User: Which surface of this bacterial cytochrome c domain-containing protein does the antibody Fv cover?

Target: MAVGVSQAGKTSVEYGKQLFSDKGLAGSTNDKSCSSCHAQGKGLEKSGKNPKLVAAINQCVTDQLGGEKIDGRSAEIRSLKMYIETLTGPAK

Starting Fv: VH: QVQLQESGPGLVAPSQSLSITCTVSGFSLTDKNVNWVRQPPGKGLEWLGMIKYDGDTYYNSALKSRLSISKDNSKSQVFLKMNSLHTDDTARYYCARRLHSFIAYWGQGTTLTVSS VL: DIVLTQSPASLSASVGETVTITCRASGNVNNFLAWYQQKQGKSPQLLVYYTKFLDDGVPSRFSGSGSGTQYSLKINSLQPDDFGSYYCQHKYSYLITFGGGTKLEIK

Structure prediction before any mutation:
């Protein structure tokens, strides 16, 4: 499996950003996305360093978005994690 | 692997009702949503509706009064029912599964002809 | 309600040519736009999603682009197997909306 800037895979920060704002993420049908509650990364400034980030993402997807659980090894979870990691750091 | 297959009556008279069955494999209906799309001969695609893993249903507003989607999780079957058929309902009917906001898995489709 | 208008409705081109199909939305769809290919007698197949991400197995000669209300699917170096119909698609809330389609015929 390709990692990072993969030619065969879609794992990337850009894919993560798209998923983050997709109100259909994981088949969600309630008019919400990750960005609905976390606009501009609000509330996620420390999340990139959370060792349980994958579990936290899925809890939000199921509980807040009404979506299907996403496989923890998927390109989608890796991309969301990569994007959230870009939101972690000093205030800009 | 993910598969969806439609089966239906083929030919139905106007004003009657349609029932099409989608049989799925490679996933559980308690885990994933199923969508319905149709395509009249030589024309474009029209989304009809969806049933969610939890049983909630959503419909194309133009057809909502005539549509009903239900499922049997234990049989891996989803049912599309449509009342008061018109000749304009002649189409190929697909069941499908989304990848996020898009449709990545399509059945082969089954043709319905509504003819007097 | 978002209306997707595809152009051209029909297009003829030769093997080896590059073609571009456009999809105009009646309102900003924020890059939540997909493209499907439907070969004669077959089910639609997802080609591109989120404007520019290719589905698995789609040749790199396909590319998507656009933003806001204007989106394009470009097919470089047309092959005989590329003829068929192409549809753009957007989702608003739970509703899925398709464009009217573009029929691509190979000369």
């Amino acid at each position: 499996m390709a990692v990072g800037v993969s030619q065969a895979g879609k794992t990337s920060v850009e894919y993560g950003k798209q998923l983050f704002s997709d109100k259909g993420l994981a088949g969600s049908t309630n008019d919400k996305s990750c960005s609905s509650c976390h606009a501009q990364g609000k509330g996620l400034e420390k999340s990139g360093k959370n060792p349980k980030l994958v579990a936290a993402i899925n809890q939000c997807v199921t509980d807040q978005l009404g979506g299907e659980k996403i496989d923890g090894r998927s390109a989608e979870i890796r991309s969301l994690k990569m994007y959230i990691e870009t939101l972690t750091g000093p205030a800009k | 692997q993910v598969q969806l297959q439609e089966s239906g009556p083929g030919l139905v008279a106007p004003s009657q009702s349609l029932s099409i069955t989608c049989t799925v494999s490679g996933f559980s209906l308690t885990d994933k949503n199923v969508n319905w799309v149709r395509q009249p001969p030589g024309k474009g695609l029209e989304w009809l509706g969806m049933i969610k893993y939890d049983g909630d249903t959503y419909y194309n507003s133009a057809l909502k009064s005539r549509l009903s989607i239900s499922k049997d999780n234990s049989k891996s079957q989803v049912f599309l029912k449509m009342n008061s058929l018109h000749t304009d309902d002649t189409a190929r009917y697909y069941c499908a599964r989304r990848l996020h906001s898009f449709i990545a898995y399509w059945g082969q489709g089954t043709t319905l002809t509504v003819s007097s | 309600d978002i209306v997707l208008t595809q152009s051209p409705a029909s297009l003829s081109a030769s093997v080896g040519e590059t073609v571009t199909i456009t999809c105009r939305a009646s309102g900003n769809v924020n890059n939540f736009l997909a493209w499907y290919q439907q070969k004669q007698g077959k089910s639609p197949q997802l080609l591109v999603y989120y404007t520019k991400f290719l589905d698995d197995g789609v040749p790199s000669r396909f590319s998507g682009s656009g933003s806001g209300t204007q989106y394009s699917l470009k097919i470089n170096s047309l092959q005989p197997d590329d003829f068929g119909s192409y549809y753009c698609q957007h989702k608003y809330s739970y509703l899925i909306t398709f464009g009217g389609g573009t029929k691509l015929e190979i000369k």

Reply: The light chain covers a target helix bearing Tyr15, Gln18 and Leu19. Both chains meet the loop from Asp22 to Thr29, and the heavy chain also reaches Glu68 and Glu76. Numbering is sequential along each chain. All structures and binding changes here are computed, not measured. The baseline is the best design so far.

User: What would you expect heavy-chain D31Y with light-chain N31D/Y50I/S93A to do to binding?

Reply: Probably weaken it. In CDR-L2, Tyr50 lies against the target's Tyr15, Gln18 and Leu19 and hydrogen-bonds to Asp22; the other replaced residues only graze the target. Isoleucine lacks that ring and hydroxyl, but the design has no reliable placement, and no single replacement can be blamed.

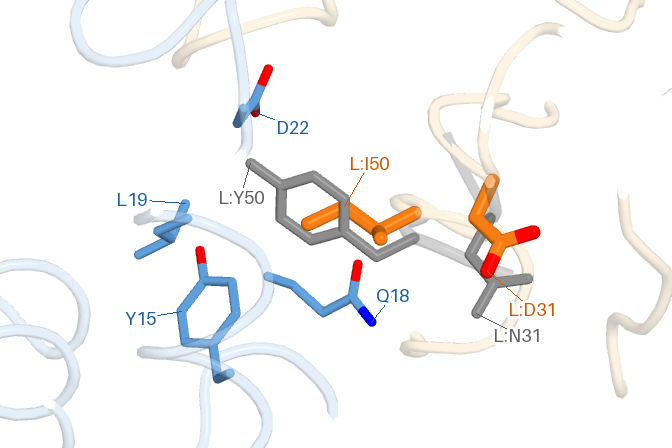
Light-chain Y50I/N31D near the target's Tyr15, Gln18, Leu19 and Asp22, with old side chains gray, new ones orange and target residues blue. Throughout, dashed lines are the polar contacts of just the one model drawn; a bond that most other predictions lack is treated as absent in the text.

User: Does light-chain Y50L alone make a weaker binder?

Reply: No, predicted binding is about unchanged, and the baseline stays. Leucine keeps only the contact with the target's Tyr15, so the hydrogen bond to Asp22 seems dispensable. New heavy-chain bonds, from Tyr53 to the target's Gly67 backbone and His100 to Glu76, may compensate.

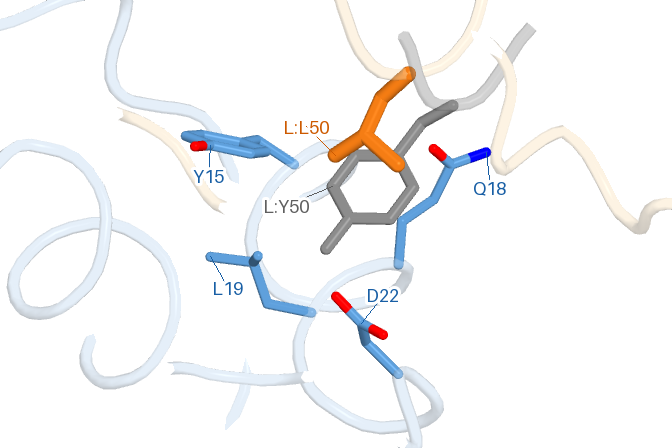
Light-chain Y50L beside the target's Tyr15, Gln18, Leu19 and Asp22.

User: Is heavy-chain N33D/Y53L/H100Q worse than the baseline?

Reply: Yes, it is predicted to be worse, with no dependable pose. In the baseline, Asn33 of CDR-H1 hydrogen-bonds to the target's Gly27 and Glu68, Tyr53 of CDR-H2 rests on Glu68, and His100 of CDR-H3 touches Leu19, Leu25 and Glu76. Aspartate beside Glu68 could bring charge repulsion.

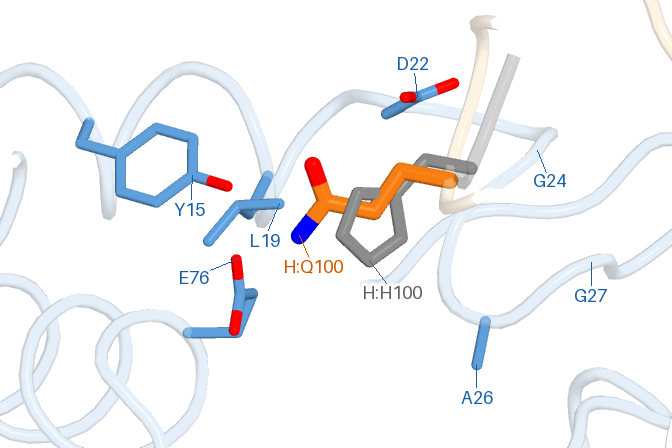
Heavy-chain H100Q laid onto the baseline pose near the target's Leu19, Ala26 and Glu76.

User: Does heavy-chain D31F/Y58R/H100F with light-chain F32Y make the association less stable?

Reply: Yes, it is expected to be less stable, and its geometry is uncertain. Phenylalanine cannot repeat heavy-chain His100's hydrogen bond to the target's Ala26 backbone, and arginine replaces the CDR-H2 ring against Thr29. Light-chain Phe32, in CDR-L1, gains a hydroxyl near the target's Ser21 and Asp22. Any of these could contribute.

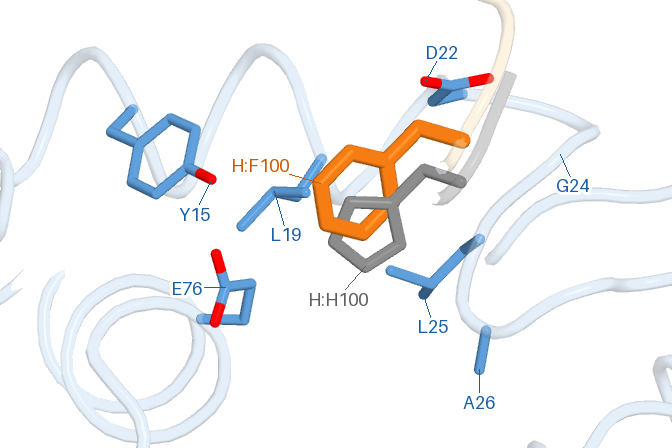
Heavy-chain H100F near the target's Leu19, Leu25, Ala26 and Glu76.

User: Light-chain Y50T: keep or toss?

Reply: Toss; predicted binding worsens, and no trustworthy pose emerges. Since leucine is tolerated here, losing the ring is an insufficient explanation. Threonine may be too short and polar to cover the target's Tyr15.

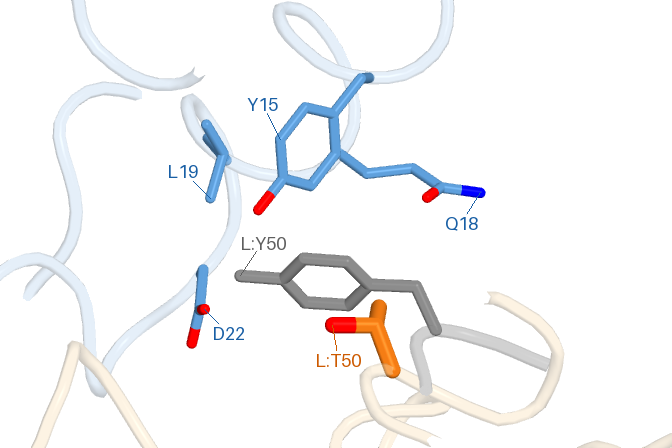
Light-chain Y50T beside the target's Tyr15, Gln18, Leu19 and Asp22.

User: In what direction, if any, would heavy-chain N33L/S101Y with light-chain Y49W move binding?

Reply: Downward, by prediction. Leucine removes heavy-chain Asn33's hydrogen-bonding amide, and tyrosine adds bulk where Ser101 of CDR-H3 bonds to the target's Asp22. Tryptophan enlarges a light-chain framework ring against the target's Tyr15. Crowding is plausible, but there is no reliable structure to confirm it.

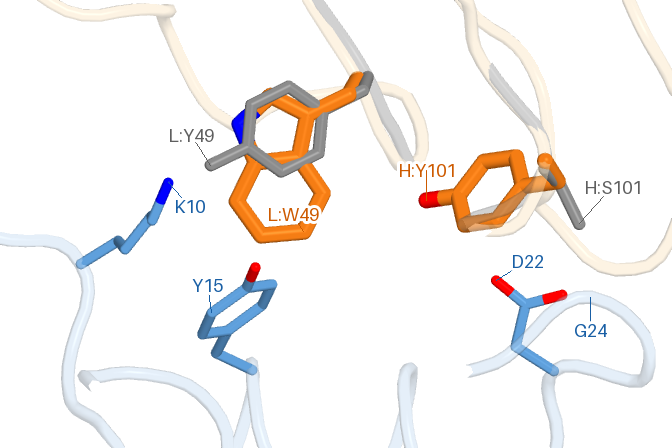
Light-chain Y49W and heavy-chain S101Y laid onto the baseline pose near the target's Lys10, Tyr15 and Asp22.

User: What would you expect from heavy-chain S101T?

Reply: Probably stronger binding, so it becomes the baseline. The bond to the target's Asp22 disappears, and threonine only brushes Tyr15, Leu19 and Glu76. Meanwhile, heavy-chain Arg98 takes over the Ala26 backbone bond from His100. The extra methyl may help by resettling CDR-H3, since its own contacts explain little.

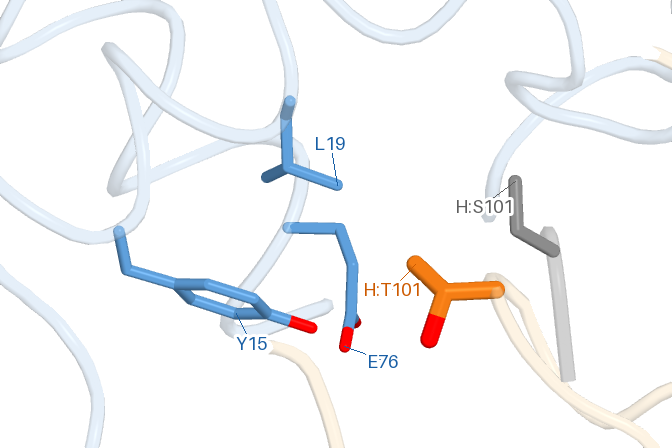
Heavy-chain S101T, with the old binder laid onto the new pose, near the target's Tyr15, Leu19 and Glu76.

User: Does heavy-chain T101S with light-chain F32N/F53Y/S93L make a weaker binder?

Reply: Yes, much weaker in the prediction, with no settled pose. It undoes the favorable threonine and removes the light-chain ring against the target's Ser21 and Asp22. It also alters light-chain Phe53, beside the target's Glu14 and Tyr15, and Ser93, now against Lys23. Their effects cannot be separated.

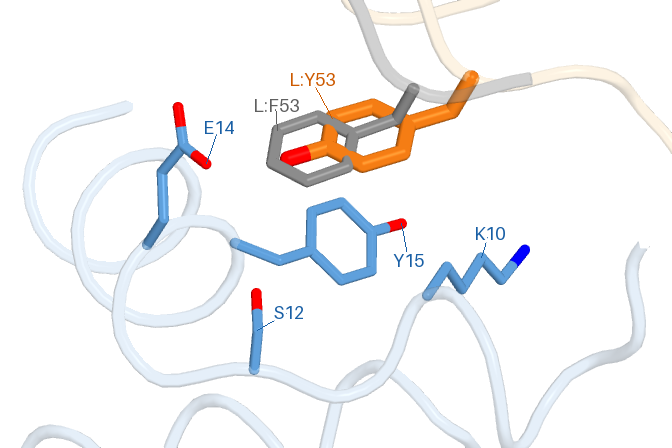
Light-chain F53Y near the target's Lys10, Ser12, Glu14 and Tyr15.

User: Is heavy-chain L99F with light-chain F53Y worse than the baseline?

Reply: No, it is predicted to be better, and both replacements carry forward. In CDR-L2, Tyr53 keeps the contact with the target's Tyr15 but loses Glu14. Neither leucine nor phenylalanine at CDR-H3 position 99 steadily touches the target. Heavy-chain Asn33 newly rests against Glu68, but the contacts leave the gain largely unexplained.

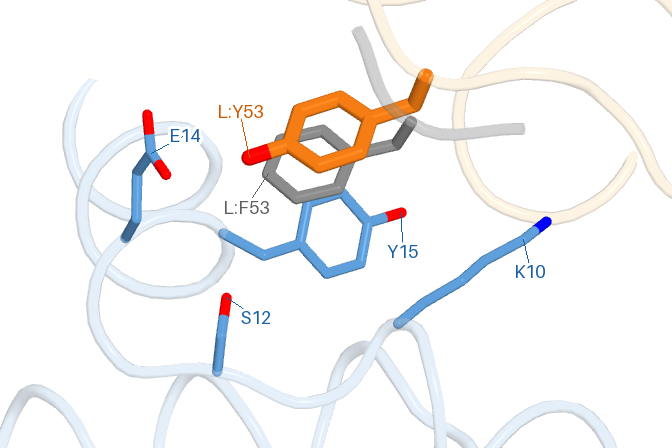
Light-chain F53Y near the target's Lys10, Ser12, Glu14 and Tyr15.

User: Does heavy-chain H100N make the association less stable?

Reply: No, computed stability is about the same, so the baseline stays. Asparagine touches and hydrogen-bonds to the target's Glu76 just as histidine does, suggesting that a polar donor serves here without a ring.

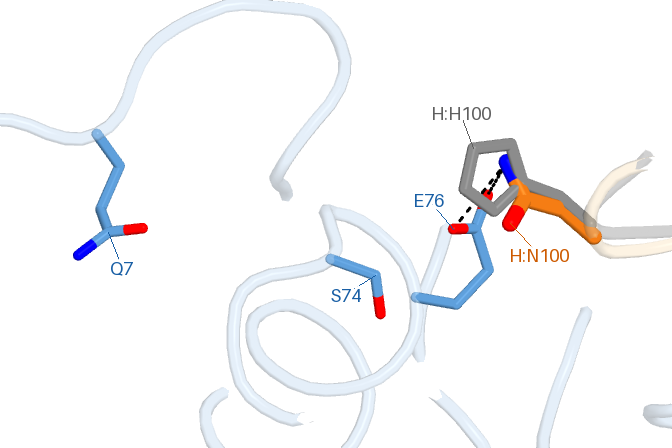
Heavy-chain H100N near the target's Gln7, Ser74 and Glu76.

User: Heavy-chain N33S with light-chain N31L/Y49N/Y53S: keep or toss?

Reply: Toss; predicted binding worsens sharply, and the placement is unreliable. Both light-chain tyrosines lie against the target's Tyr15, and Tyr49 also bonds to Lys10. Small polar replacements probably leave that surface uncovered, while heavy-chain Ser33 may fall short of the target's Gly27.

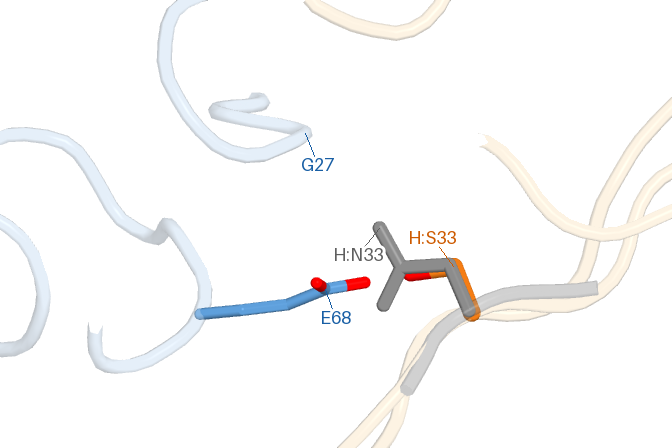
Heavy-chain N33S laid onto the baseline pose near the target's Gly27 and Glu68.

User: Which way would heavy-chain D31W with light-chain Y49W/D56E/S93N move binding?

Reply: Steeply downward, by prediction, with no credible pose. Light-chain Trp49 lacks the hydroxyl available to bond with the target's Lys10, and Glu56 lengthens a CDR-L2 side chain bonded to Gln7. Heavy-chain Trp31 adds bulk near the target's Glu68. Y49W is again in a losing design, but never alone.

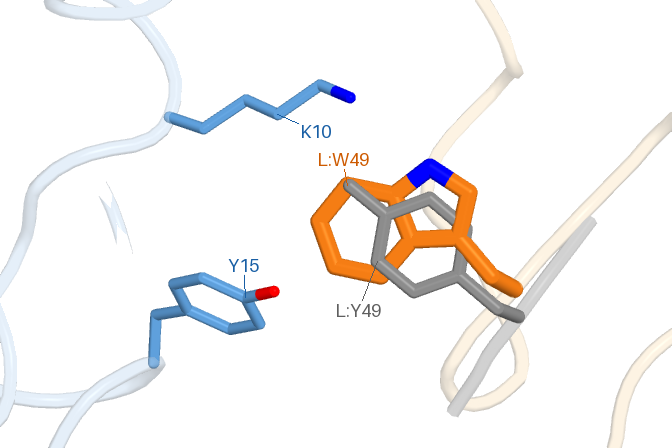
Light-chain Y49W laid onto the baseline pose near the target's Lys10 and Tyr15.

User: What would you expect light-chain Y50R/Y92M to do to binding?

Reply: Probably weaken it greatly, and the pose is uncertain. Arginine brings charge to the partly hydrophobic patch around the target's Tyr15 and Leu19. Methionine gives up the hydrogen bonds from Tyr92 of CDR-L3 to the target's Lys23 and Asp31. Either could be responsible.

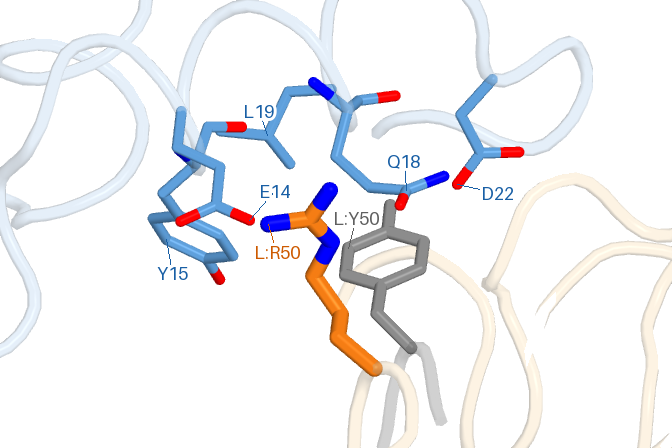
Light-chain Y50R laid onto the baseline pose near the target's Tyr15, Gln18, Leu19 and Asp22.

User: Does heavy-chain R98S/F99W with light-chain F32W/Y53M make a weaker binder?

Reply: Yes, far weaker as modelled, with no convincing placement. Heavy-chain Arg98 bonds to the target's Ala26 backbone and forms a salt bridge with Glu68; serine lacks its reach and charge. The tryptophans add bulk, and methionine removes a ring from the target's Tyr15, so the cause remains open.

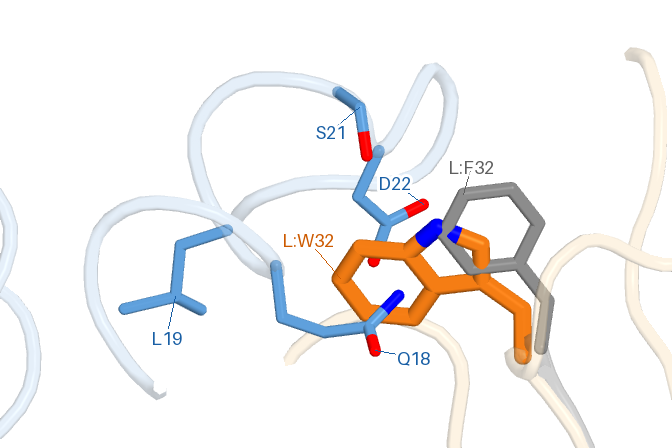
Light-chain F32W laid onto the baseline pose near the target's Gln18, Leu19, Ser21 and Asp22.

User: Is heavy-chain K52Y with light-chain N31H/Y53R/D56L worse than the baseline?

Reply: Yes, it is predicted to be much worse and has no dependable pose. Lys52 of CDR-H2 bonds to the target's Thr29 and Gly66 backbone, a span a rigid tyrosine may not match. The light chain also puts charge beside the target's Tyr15 and loses the carboxylate bonded to Gln7.

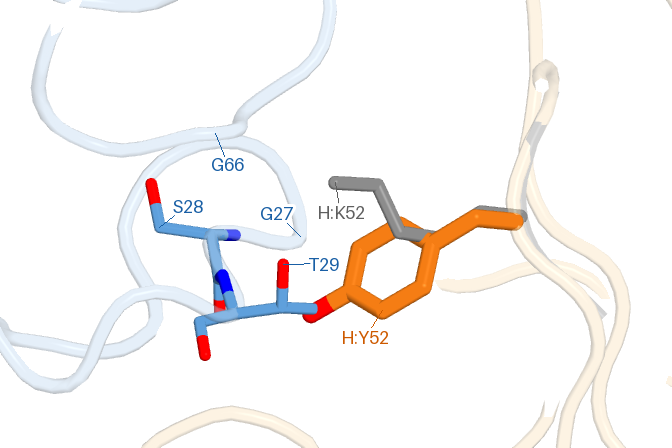
Heavy-chain K52Y laid onto the baseline pose near the target's Gly27, Ser28, Thr29 and Gly66.

User: Does heavy-chain H100N with light-chain D56G/S93G make the association less stable?

Reply: No, it is predicted to be more stable and becomes the baseline. Heavy-chain Asn100 now bonds to the target's Tyr15 and Ala75 backbone, in place of histidine's bond to Glu76. Heavy-chain Asp31 gains a salt bridge and a backbone bond with the target's Lys69. Light-chain Gly56 lets go of Gln7, and Gly93 only skims Gly24. H100N alone is neutral, so the glycines probably contribute, perhaps by letting the Fv shift.

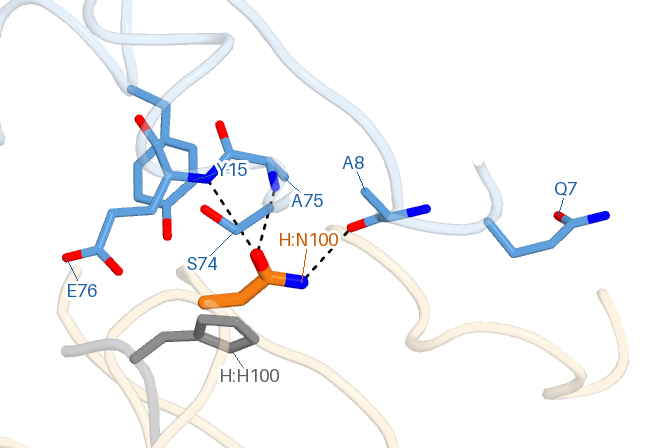
Heavy-chain H100N near the target's Tyr15, Ser74, Ala75 and Glu76.

User: Heavy-chain K32Y/Y53I with light-chain D55E/G56D: keep or toss?

Reply: Keep; predicted binding improves. In CDR-H1, Tyr32 trades lysine's salt bridges with the target's Glu68 and Asp71 for contact with Lys69 and Asp71. Heavy-chain Ile53 still touches the target's Thr62 and Glu68 but loses tyrosine's backbone bond, while Asn33 gains another hydrogen bond to Glu68. Neither light-chain position steadily touches the target. A closer fit along this loop may outweigh the lost bridges, though no replacement is isolated.

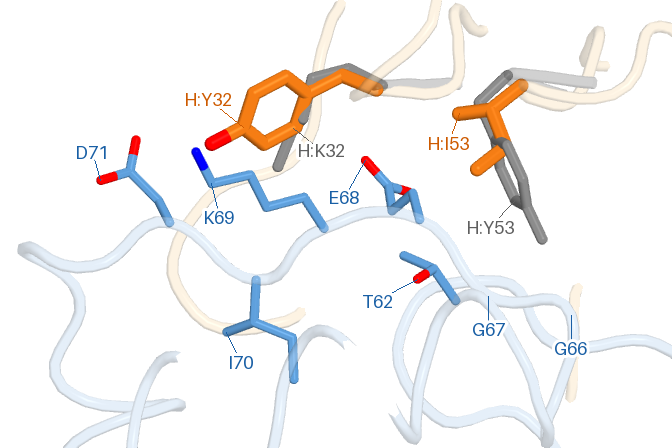
Heavy-chain K32Y/Y53I near the target's Thr62, Glu68, Lys69 and Asp71.

User: Which design is best overall?

Reply: That last one, predicted to bind far better than the start, with a confidently modelled interface. It carries heavy-chain K32Y/Y53I/L99F/H100N/S101T and light-chain F53Y/D55E/S93G, with light-chain Asp56 restored.

Final Fv: VH: QVQLQESGPGLVAPSQSLSITCTVSGFSLTDYNVNWVRQPPGKGLEWLGMIKIDGDTYYNSALKSRLSISKDNSKSQVFLKMNSLHTDDTARYYCARRFNTFIAYWGQGTTLTVSS VL: DIVLTQSPASLSASVGETVTITCRASGNVNNFLAWYQQKQGKSPQLLVYYTKYLEDGVPSRFSGSGSGTQYSLKINSLQPDDFGSYYCQHKYGYLITFGGGTKLEIK

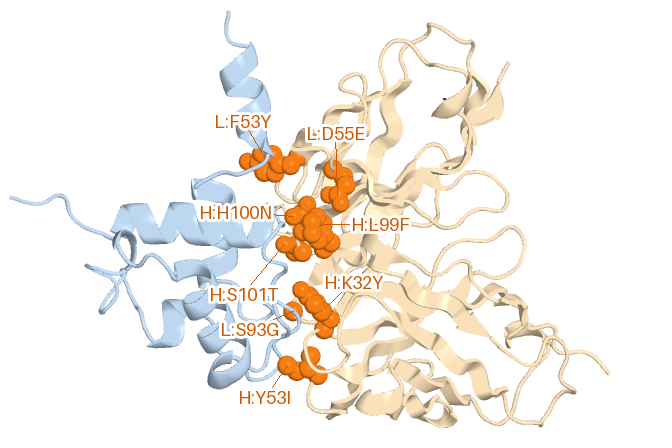
The whole final complex, with the target pale blue, the binder pale orange and side chains that differ from the start as orange spheres.

User: What does this target want from a binder?

Reply: The predictions favor aromatic or sizeable hydrophobic cover for its helix. Light-chain Tyr49 and Tyr50 lie against the target's Tyr15, with leucine tolerated at 50, while Phe32 covers Gln18, Leu19 and Asp22.

They favor donors and positive charge for the target's acids. Heavy-chain Arg98 bridges Glu68 and Glu76, Arg97 pairs with Asp71, and light-chain Lys91 pairs with Asp22. Heavy-chain Asn33 bonds to Glu68, and compact, polar Asn100 and Thr101 bond to Tyr15 and Glu76. That threonine is the only replacement predicted to help on its own.

Along the target's loops, the best model uses heavy-chain Lys52 and Tyr58 to hydrogen-bond with Thr29. Heavy-chain Tyr32, Ile53 and Phe99 supply hydrophobic surface against the target's Lys69, Thr62 and Arg73, respectively.

The predictions argue against threonine at light-chain 50. More tentatively, since these come only in combinations, they disfavor stripping the rings around the target's Tyr15, adding tryptophans at the interface, or replacing heavy-chain Asn33, Lys52 or Arg98.